# Side-chain replacements in a minibinder against S100 calcium binding protein V2

The target is S100 calcium binding protein V2 from Syngnathinae. Its site consists mainly of helical surface, with adjoining loops.

Target sequence: MSKYSDLEGAINTLVTQFHSASSDNSGTLKVDEFKGLLSSQLPNLGKAFMSEQGLSEIMRKMGVGDGEGISFSHFWNLIQNLATTQHGLLGGNKGSSCSCILL

Starting binder, 82 residues: SEEDKMVKYKSKEEALEAIKKIGKEIRKEAEEEYDEVAKDPDLSPEEKKEEYKAILSAHLKKFMKKVKKVVKDYKESKKEQN

A model of the two together, with the target as the first chain:
């Protein structure tokens, strides 16, 4: 109940804010817009993105090239990884919620 | 075969692969709906953004519901394999 509702709520908010965070109607976010969105909506995940290396690793795992914006497809890949990692759903991984995403 | 029906996921990797497949299917559905909204000449840019939000939110809810089922089935399979 609470573990899924908290994560679902955070991801739902992130999802509804994804398109609003874009400064244009392109359907993509610039890197700074994406970083800000994650920090504001997913504080635990934002910790993992605080370092330049952490953010670069996550974006690389999402398939985002250097200098590219984040598309819906990239963003969805992140959501998919969060759903499998943050719940501890298959192994109880709770302290470092982003470590499976970086792998 | 017959035991595969009782035990849905024999390993963590099988459960993760099922979640990936669900995510890919739902992504494709959402992308198709995004394209329909983008092409709609009767919607303002602001209205399109609201439609995008609705599409993404609905598909996330569907995805998480299916993920919860995979997790439940995996935990039951793990328990029965012991």
């Amino acid at each position: 109940m609470s573990k899924y509702s908290d994560l679902e709520g955070a991801i739902n908010t992130l999802v509804t804010q994804f398109h609003s965070a874009s400064s244009d109607n392109s359907g993509t976010l610039k890197v700074d817009e994406f970083k800000g969105l994650l920090s504001s909506q997913l504080p635990n995940l934002g910790k993992a993105f605080m370092s330049e290396q952490g953010l670069s690793e996550i974006m690389r795992k999402m398939g985002v090239g250097d200098g590219e914006g984040i598309s819906f497809s990239h963003f969805w890949n992140l959501i998919q990884n969060l759903a499998t990692t943050q719940h501890g759903l298959l192994g109880g991984n709770k302290g470092s919620s982003c470590s499976c995403i970086l792998l | 075969s017959e035991e595969d029906k009782m035990v849905k996921y024999k390993s963590k990797e099988e459960a993760l692969e099922a979640i990936k497949k669900i995510g890919k299917e739902i992504r494709k559905e959402a992308e198709e709906e995004y394209d329909e909204v983008a092409k709609d000449p009767d919607l303002s840019p602001e209205e399109k953004k609201e439609e995008y939000k609705a599409i993404l939110s609905a598909h996330l809810k569907k995805f998480m519901k299916k993920v919860k089922k995979v997790v439940k089935d995996y935990k039951e399979s793990k328990k029965e394999q012991n």

The binder meets the site with two helices. Each candidate is compared with the parent, the best design up to that point. All structures are predicted, and every outcome comes from comparing computed interface scores rather than from measurement.

## p.Lys53Ser/p.Lys68Leu

Predicted affinity falls with p.Lys53Ser/p.Lys68Leu. In the parent's second helix, Lys53 hydrogen-bonds to target Ser20, while Lys68 lies against target Tyr4 and forms a salt bridge with Glu8. The candidate cannot be placed reliably. Leucine cannot keep the salt bridge, but either replacement could be responsible.

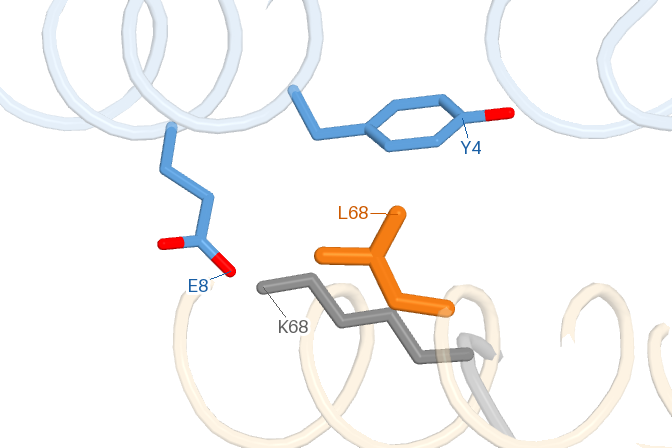
Binder p.Lys68Leu, with the old side chain gray, the new one orange, and target Tyr4 and Glu8 blue. Each close-up shows one of several predicted models, with close polar atoms joined by dashes; the text follows the consensus of the predictions, so the two can differ.

## p.Lys49Pro

The calculation disfavors p.Lys49Pro. Binder Lys49 donates a hydrogen bond to the backbone of target Ser22. Proline cannot do this and may distort the second helix, though no dependable complex is available to check.

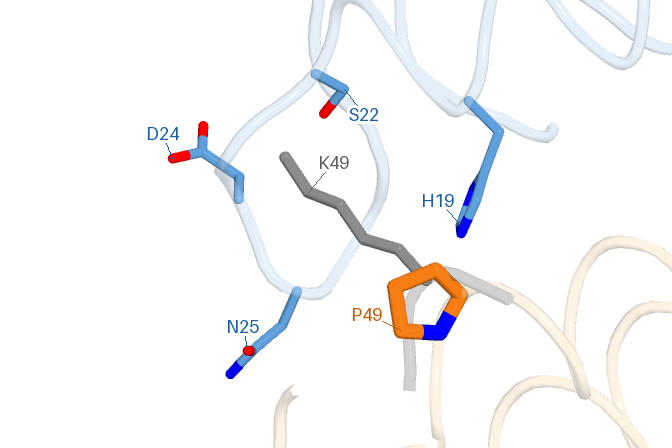
Binder p.Lys49Pro with target His19, Ser22, Asp24 and Asn25.

## p.Glu46Lys

The replacement p.Glu46Lys gives a predicted gain and is carried forward. Glu46, in the binder's second helix, has no stable target contact, and lysine only grazes target Asn25. The charge reversal may suit a loop containing target Asp24, but direct contacts explain little.

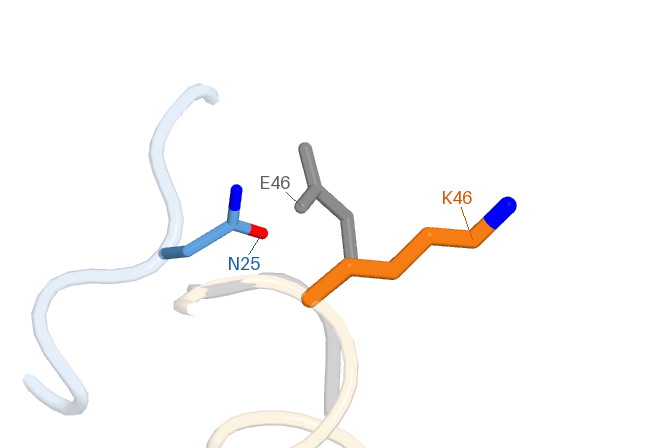
Binder p.Glu46Lys near target Asn25, with the old binder overlaid on the new pose.

## p.Lys46Phe/p.Leu60Met

Predicted affinity is essentially unchanged by p.Lys46Phe/p.Leu60Met, so the parent stays. Binder Phe46 remains marginal to target Asn25. Binder Met60 keeps leucine's contacts with target Ile11 and Val15 but exchanges Asn12 for Trp76 and Ile79, while binder His59 settles against target Trp76. A flexible hydrophobic chain appears acceptable at position 60.

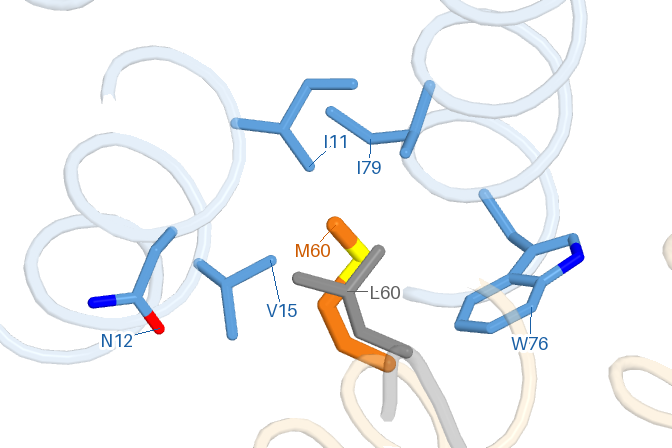
Binder p.Leu60Met with target Ile11, Asn12, Val15, Trp76 and Ile79.

## p.Leu60Phe/p.Phe63Gln

A large predicted loss follows p.Leu60Phe/p.Phe63Gln. In the parent's second helix, Leu60 rests against target Ile11, Asn12 and Val15, and Phe63 against target Trp76 and Ala83. The candidate's placement is uncertain. Crowding at position 60, polarity at 63, or both may disrupt this largely hydrophobic patch.

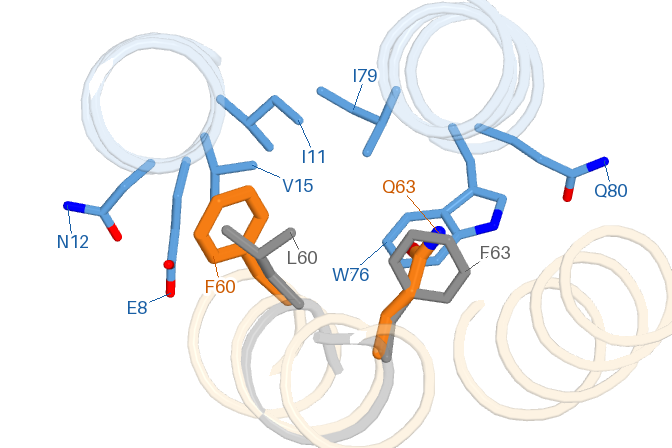
Binder p.Leu60Phe/p.Phe63Gln overlaid on the earlier pose, with target Ile11, Asn12, Val15 and Trp76.

## p.Arg27Glu

With p.Arg27Glu, the design is less likely to bind, by the model. Arg27, in the binder's first helix, lies along target Trp76 and hydrogen-bonds to Asn77. No reliable arrangement emerges for glutamate, whose shorter, negative side chain is probably a poorer partner for an aromatic ring.

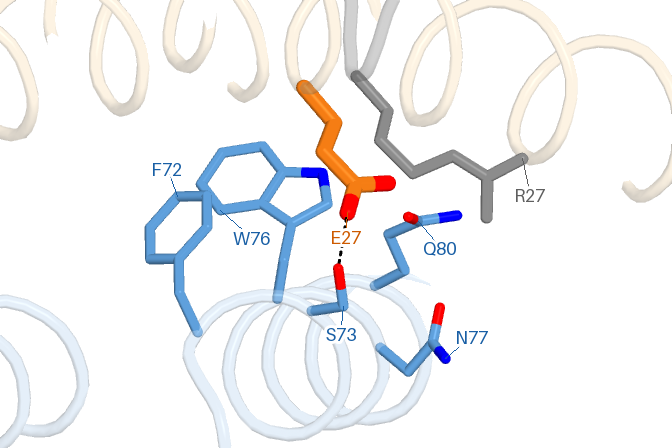
Binder p.Arg27Glu with target Ser73, Trp76 and Asn77.

## p.Val67Leu

The calculation is indifferent to p.Val67Leu, which is not kept. Binder Val67 only brushes target Leu89, whereas the longer leucine reaches target Ala83 and His87. Binder Val71 shifts from target Leu89 to His87, and binder Leu16 loses target Thr84, so the changes may cancel.

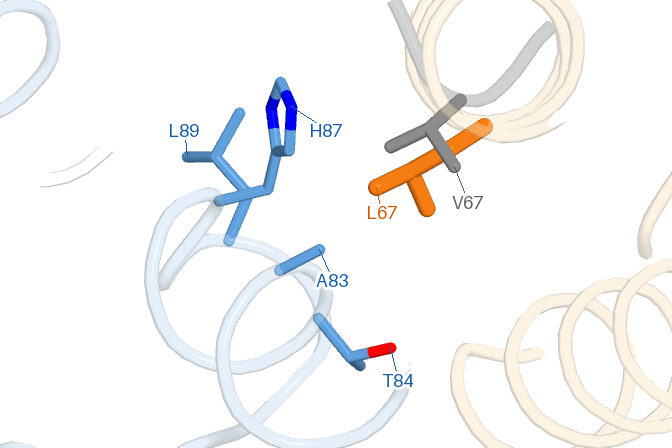
Binder p.Val67Leu with target Ala83, Thr84, His87 and Leu89.

## p.Lys20Arg

Predicted affinity rises with p.Lys20Arg, and this candidate becomes the parent. Lys20, in the binder's first helix, scarcely reaches target Gln80 and Thr84, while arginine sits against Thr84. Its broader tip plausibly improves packing while preserving the charge.

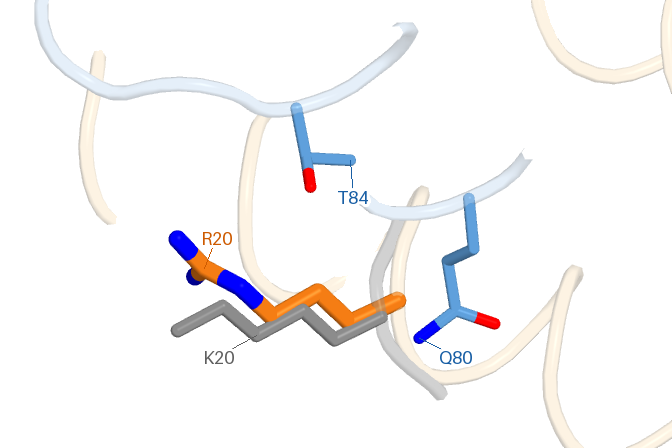
Binder p.Lys20Arg with target Gln80 and Thr84.

## p.Tyr34Leu

The p.Tyr34Leu candidate is far inferior by the score. Tyr34, in the binder's first helix, hydrogen-bonds to target His19 and nestles against both His19 and Phe72. Leucine offers neither hydroxyl nor aromatic ring, which may explain why no convincing complex is found.

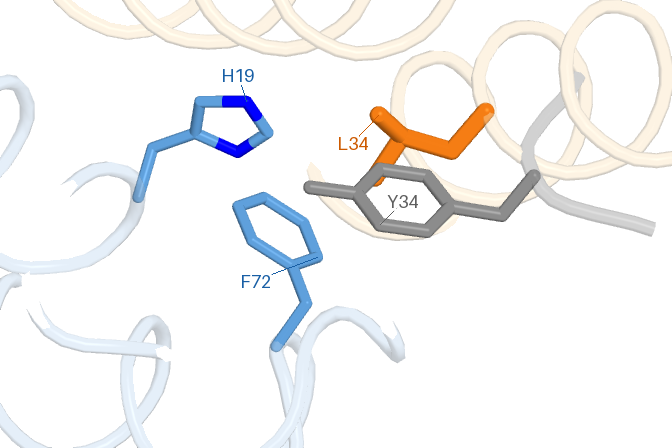
Binder p.Tyr34Leu with target His19 and Phe72.

## p.Lys68Arg

With p.Lys68Arg, predicted affinity holds level and the parent is retained. Binder Arg68 preserves the salt bridge to target Glu8 and adds packing and a hydrogen bond with target Tyr4. These additions bring no evident benefit, suggesting that either positive side chain serves.

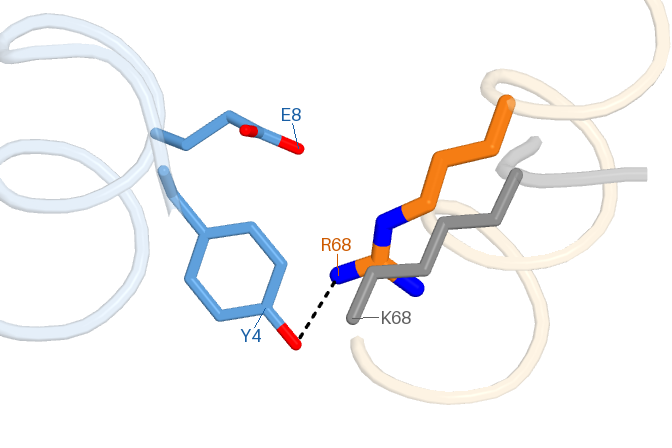
Binder p.Lys68Arg with target Tyr4 and Glu8.

## p.Leu60Trp/p.Phe63Glu

The pair p.Leu60Trp/p.Phe63Glu is strongly disfavored by the calculation. A bulky ring replaces the leucine beside target Ile11 and Val15, and a charge replaces the phenylalanine beside target Trp76 and Ala83. No trustworthy pose results, and the effects of size and polarity again cannot be separated.

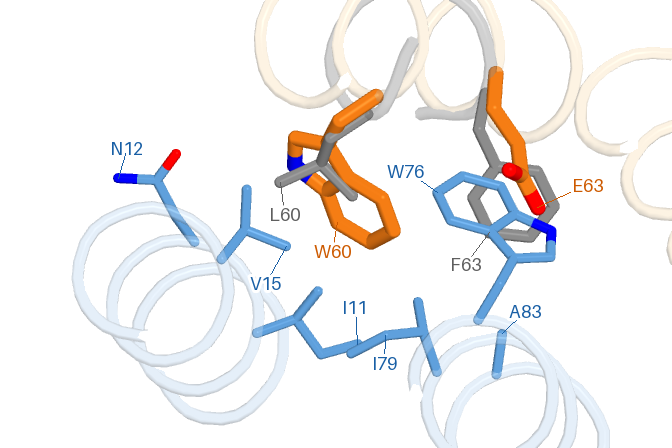
Binder p.Leu60Trp/p.Phe63Glu overlaid on the earlier pose, with target Ile11, Val15, Trp76 and Ala83.

## p.Lys53His/p.Val71Leu

Predicted affinity falls sharply with p.Lys53His/p.Val71Leu. In the current parent, Lys53 leans on target His19, and Val71 lightly touches target Tyr4. The new contacts are unresolved. Losing lysine's reach and charge may matter, as may the larger side chain at binder position 71.

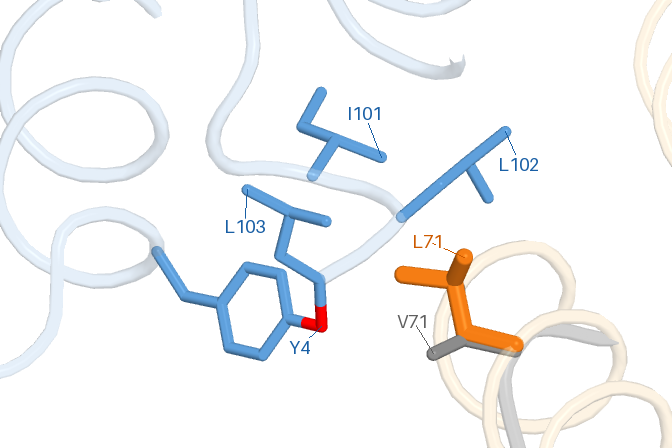
Binder p.Val71Leu overlaid on the earlier pose, with target Tyr4, Ile101, Leu102 and Leu103.

## p.Arg20Lys/p.Lys53Arg

By the model, p.Arg20Lys/p.Lys53Arg is much less likely to bind. It alters the binder residues lying against target Thr84 and His19, respectively, and leaves the pose undetermined. Because an earlier parent docks with Lys20 and differs only at position 53, arginine there is implicated, perhaps fitting poorly despite its conserved charge.

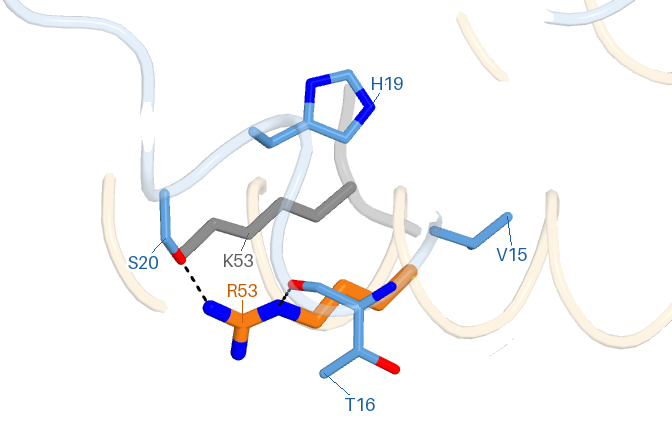
Binder p.Lys53Arg with target Val15, Thr16, His19 and Ser20.

## p.Ser57Ala

Neither a predicted gain nor a loss comes from p.Ser57Ala, and serine stays. Both small side chains, on the binder's second helix, merely skim target Val15, so the hydroxyl seems to contribute little.

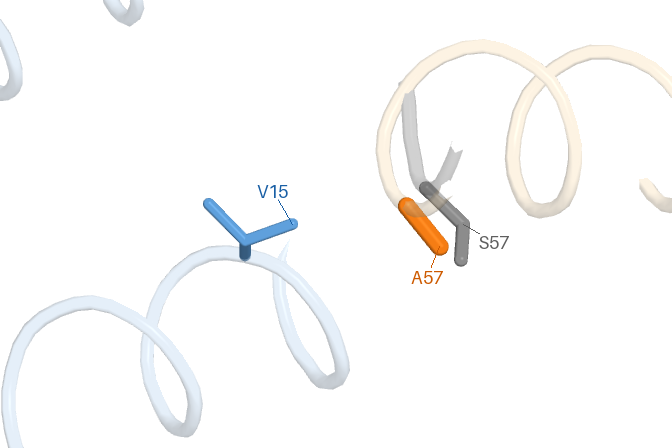
Binder p.Ser57Ala with target Val15.

## p.Tyr52Arg

The replacement p.Tyr52Arg produces a large predicted loss. Tyr52, in the binder's second helix, fits against target His19 and the loop residue Gly27. The arginine candidate has no well-defined placement; a flexible, charged chain probably cannot stand in for the flat ring.

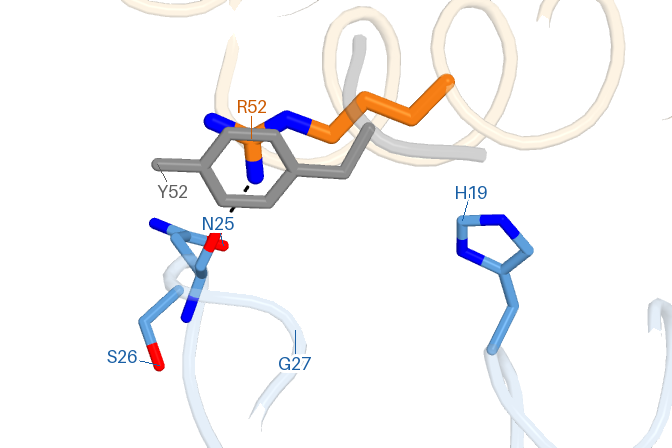
Binder p.Tyr52Arg with target His19, Asn25, Ser26 and Gly27.

## p.Ala30Val

By the score, p.Ala30Val is markedly inferior. Both side chains contact target Phe72 from the binder's first helix. Although binder Phe63 gains contact with target Gln80, hydrogen bonds disappear between binder Glu31 and target Ser73, and between binder Lys49 and the backbone of target His19 and Asp24. The branched valine may act as a wedge that shifts the binder.

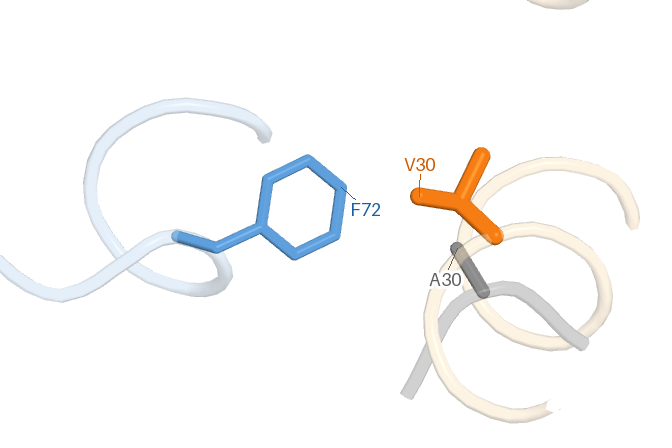
Binder p.Ala30Val with target Phe72.

## p.His59Tyr/p.Val71Ala

The calculation favors p.His59Tyr/p.Val71Ala, and both second-helix replacements are carried forward. Binder position 59 stays at the fringe of target Trp76, while position 71 trades a glancing contact with target Tyr4 for packing against Leu90. Alanine may allow a closer fit, but neither replacement is tested alone.

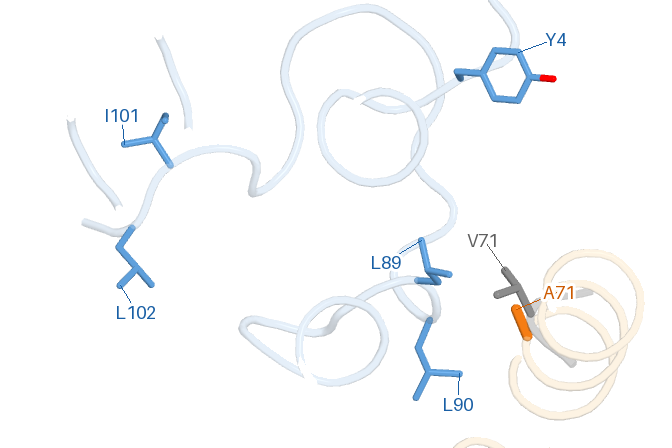
Binder p.Val71Ala with target Tyr4, Leu89 and Leu90.

## p.Lys12Met/p.Glu31Ser

The p.Lys12Met/p.Glu31Ser candidate is superior by the score and is adopted. In the binder's first helix, Met12 rests against target His87, to which lysine hydrogen-bonds in the parent. Binder Ser31 keeps the hydrogen bond to target Ser73 but gives up glutamate's contact with Phe72. Either replacement might help by removing a charge from the interface.

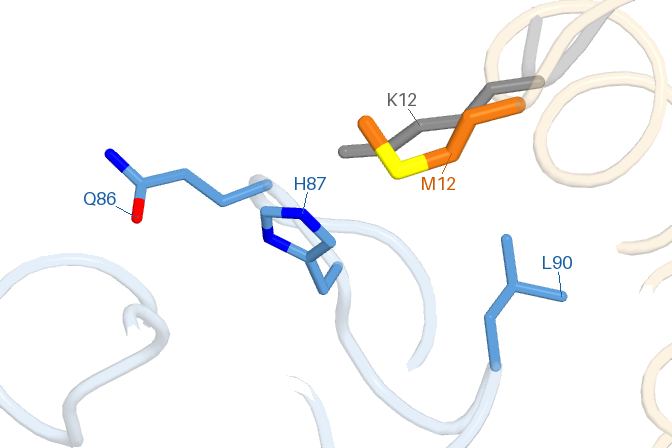
Binder p.Lys12Met with target Gln86, His87 and Leu90.

## p.Lys12Met/p.Lys20Arg/p.Glu31Ser/p.Glu46Lys/p.His59Tyr/p.Val71Ala

The best design overall combines these six replacements. Its predicted affinity is far above that of the starting binder, and its interface is modelled with confidence.

Final binder: SEEDKMVKYKSMEEALEAIRKIGKEIRKEASEEYDEVAKDPDLSPKEKKEEYKAILSAYLKKFMKKVKKVAKDYKESKKEQN

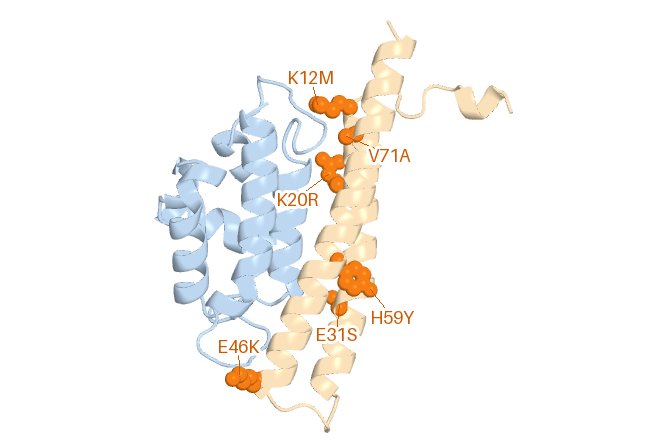
The final complex, with the target pale blue, the binder pale orange, and side chains that differ from the start as orange spheres.

## What the target wants from a binder

The predictions favor a hydrophobic center, where binder Leu56, Leu60 and Phe63 cover the surface around target Val15 and Trp76. Leu56 is never varied, and methionine appears tolerated at 60. Around target His19 and Phe72, they favor binder tyrosines at 34 and 52, lysine at 53 and a small alanine at 30.

The favored polar partners are binder Arg27 for target Trp76 and Asn77, binder Lys49 for the target's loop backbone, and lysine or arginine at binder position 68 for target Glu8. Predicted gains come mostly from the binder's margins: Arg20, Lys46, Tyr59 together with Ala71, and Met12 together with Ser31.

In the binder, the predictions argue against glutamate at 27, valine at 30, proline at 49, and loss of the ring at 34 or 52. They also disfavor a large aromatic at 60 combined with a polar residue at 63, and every tested combination that replaces Lys53, even with arginine.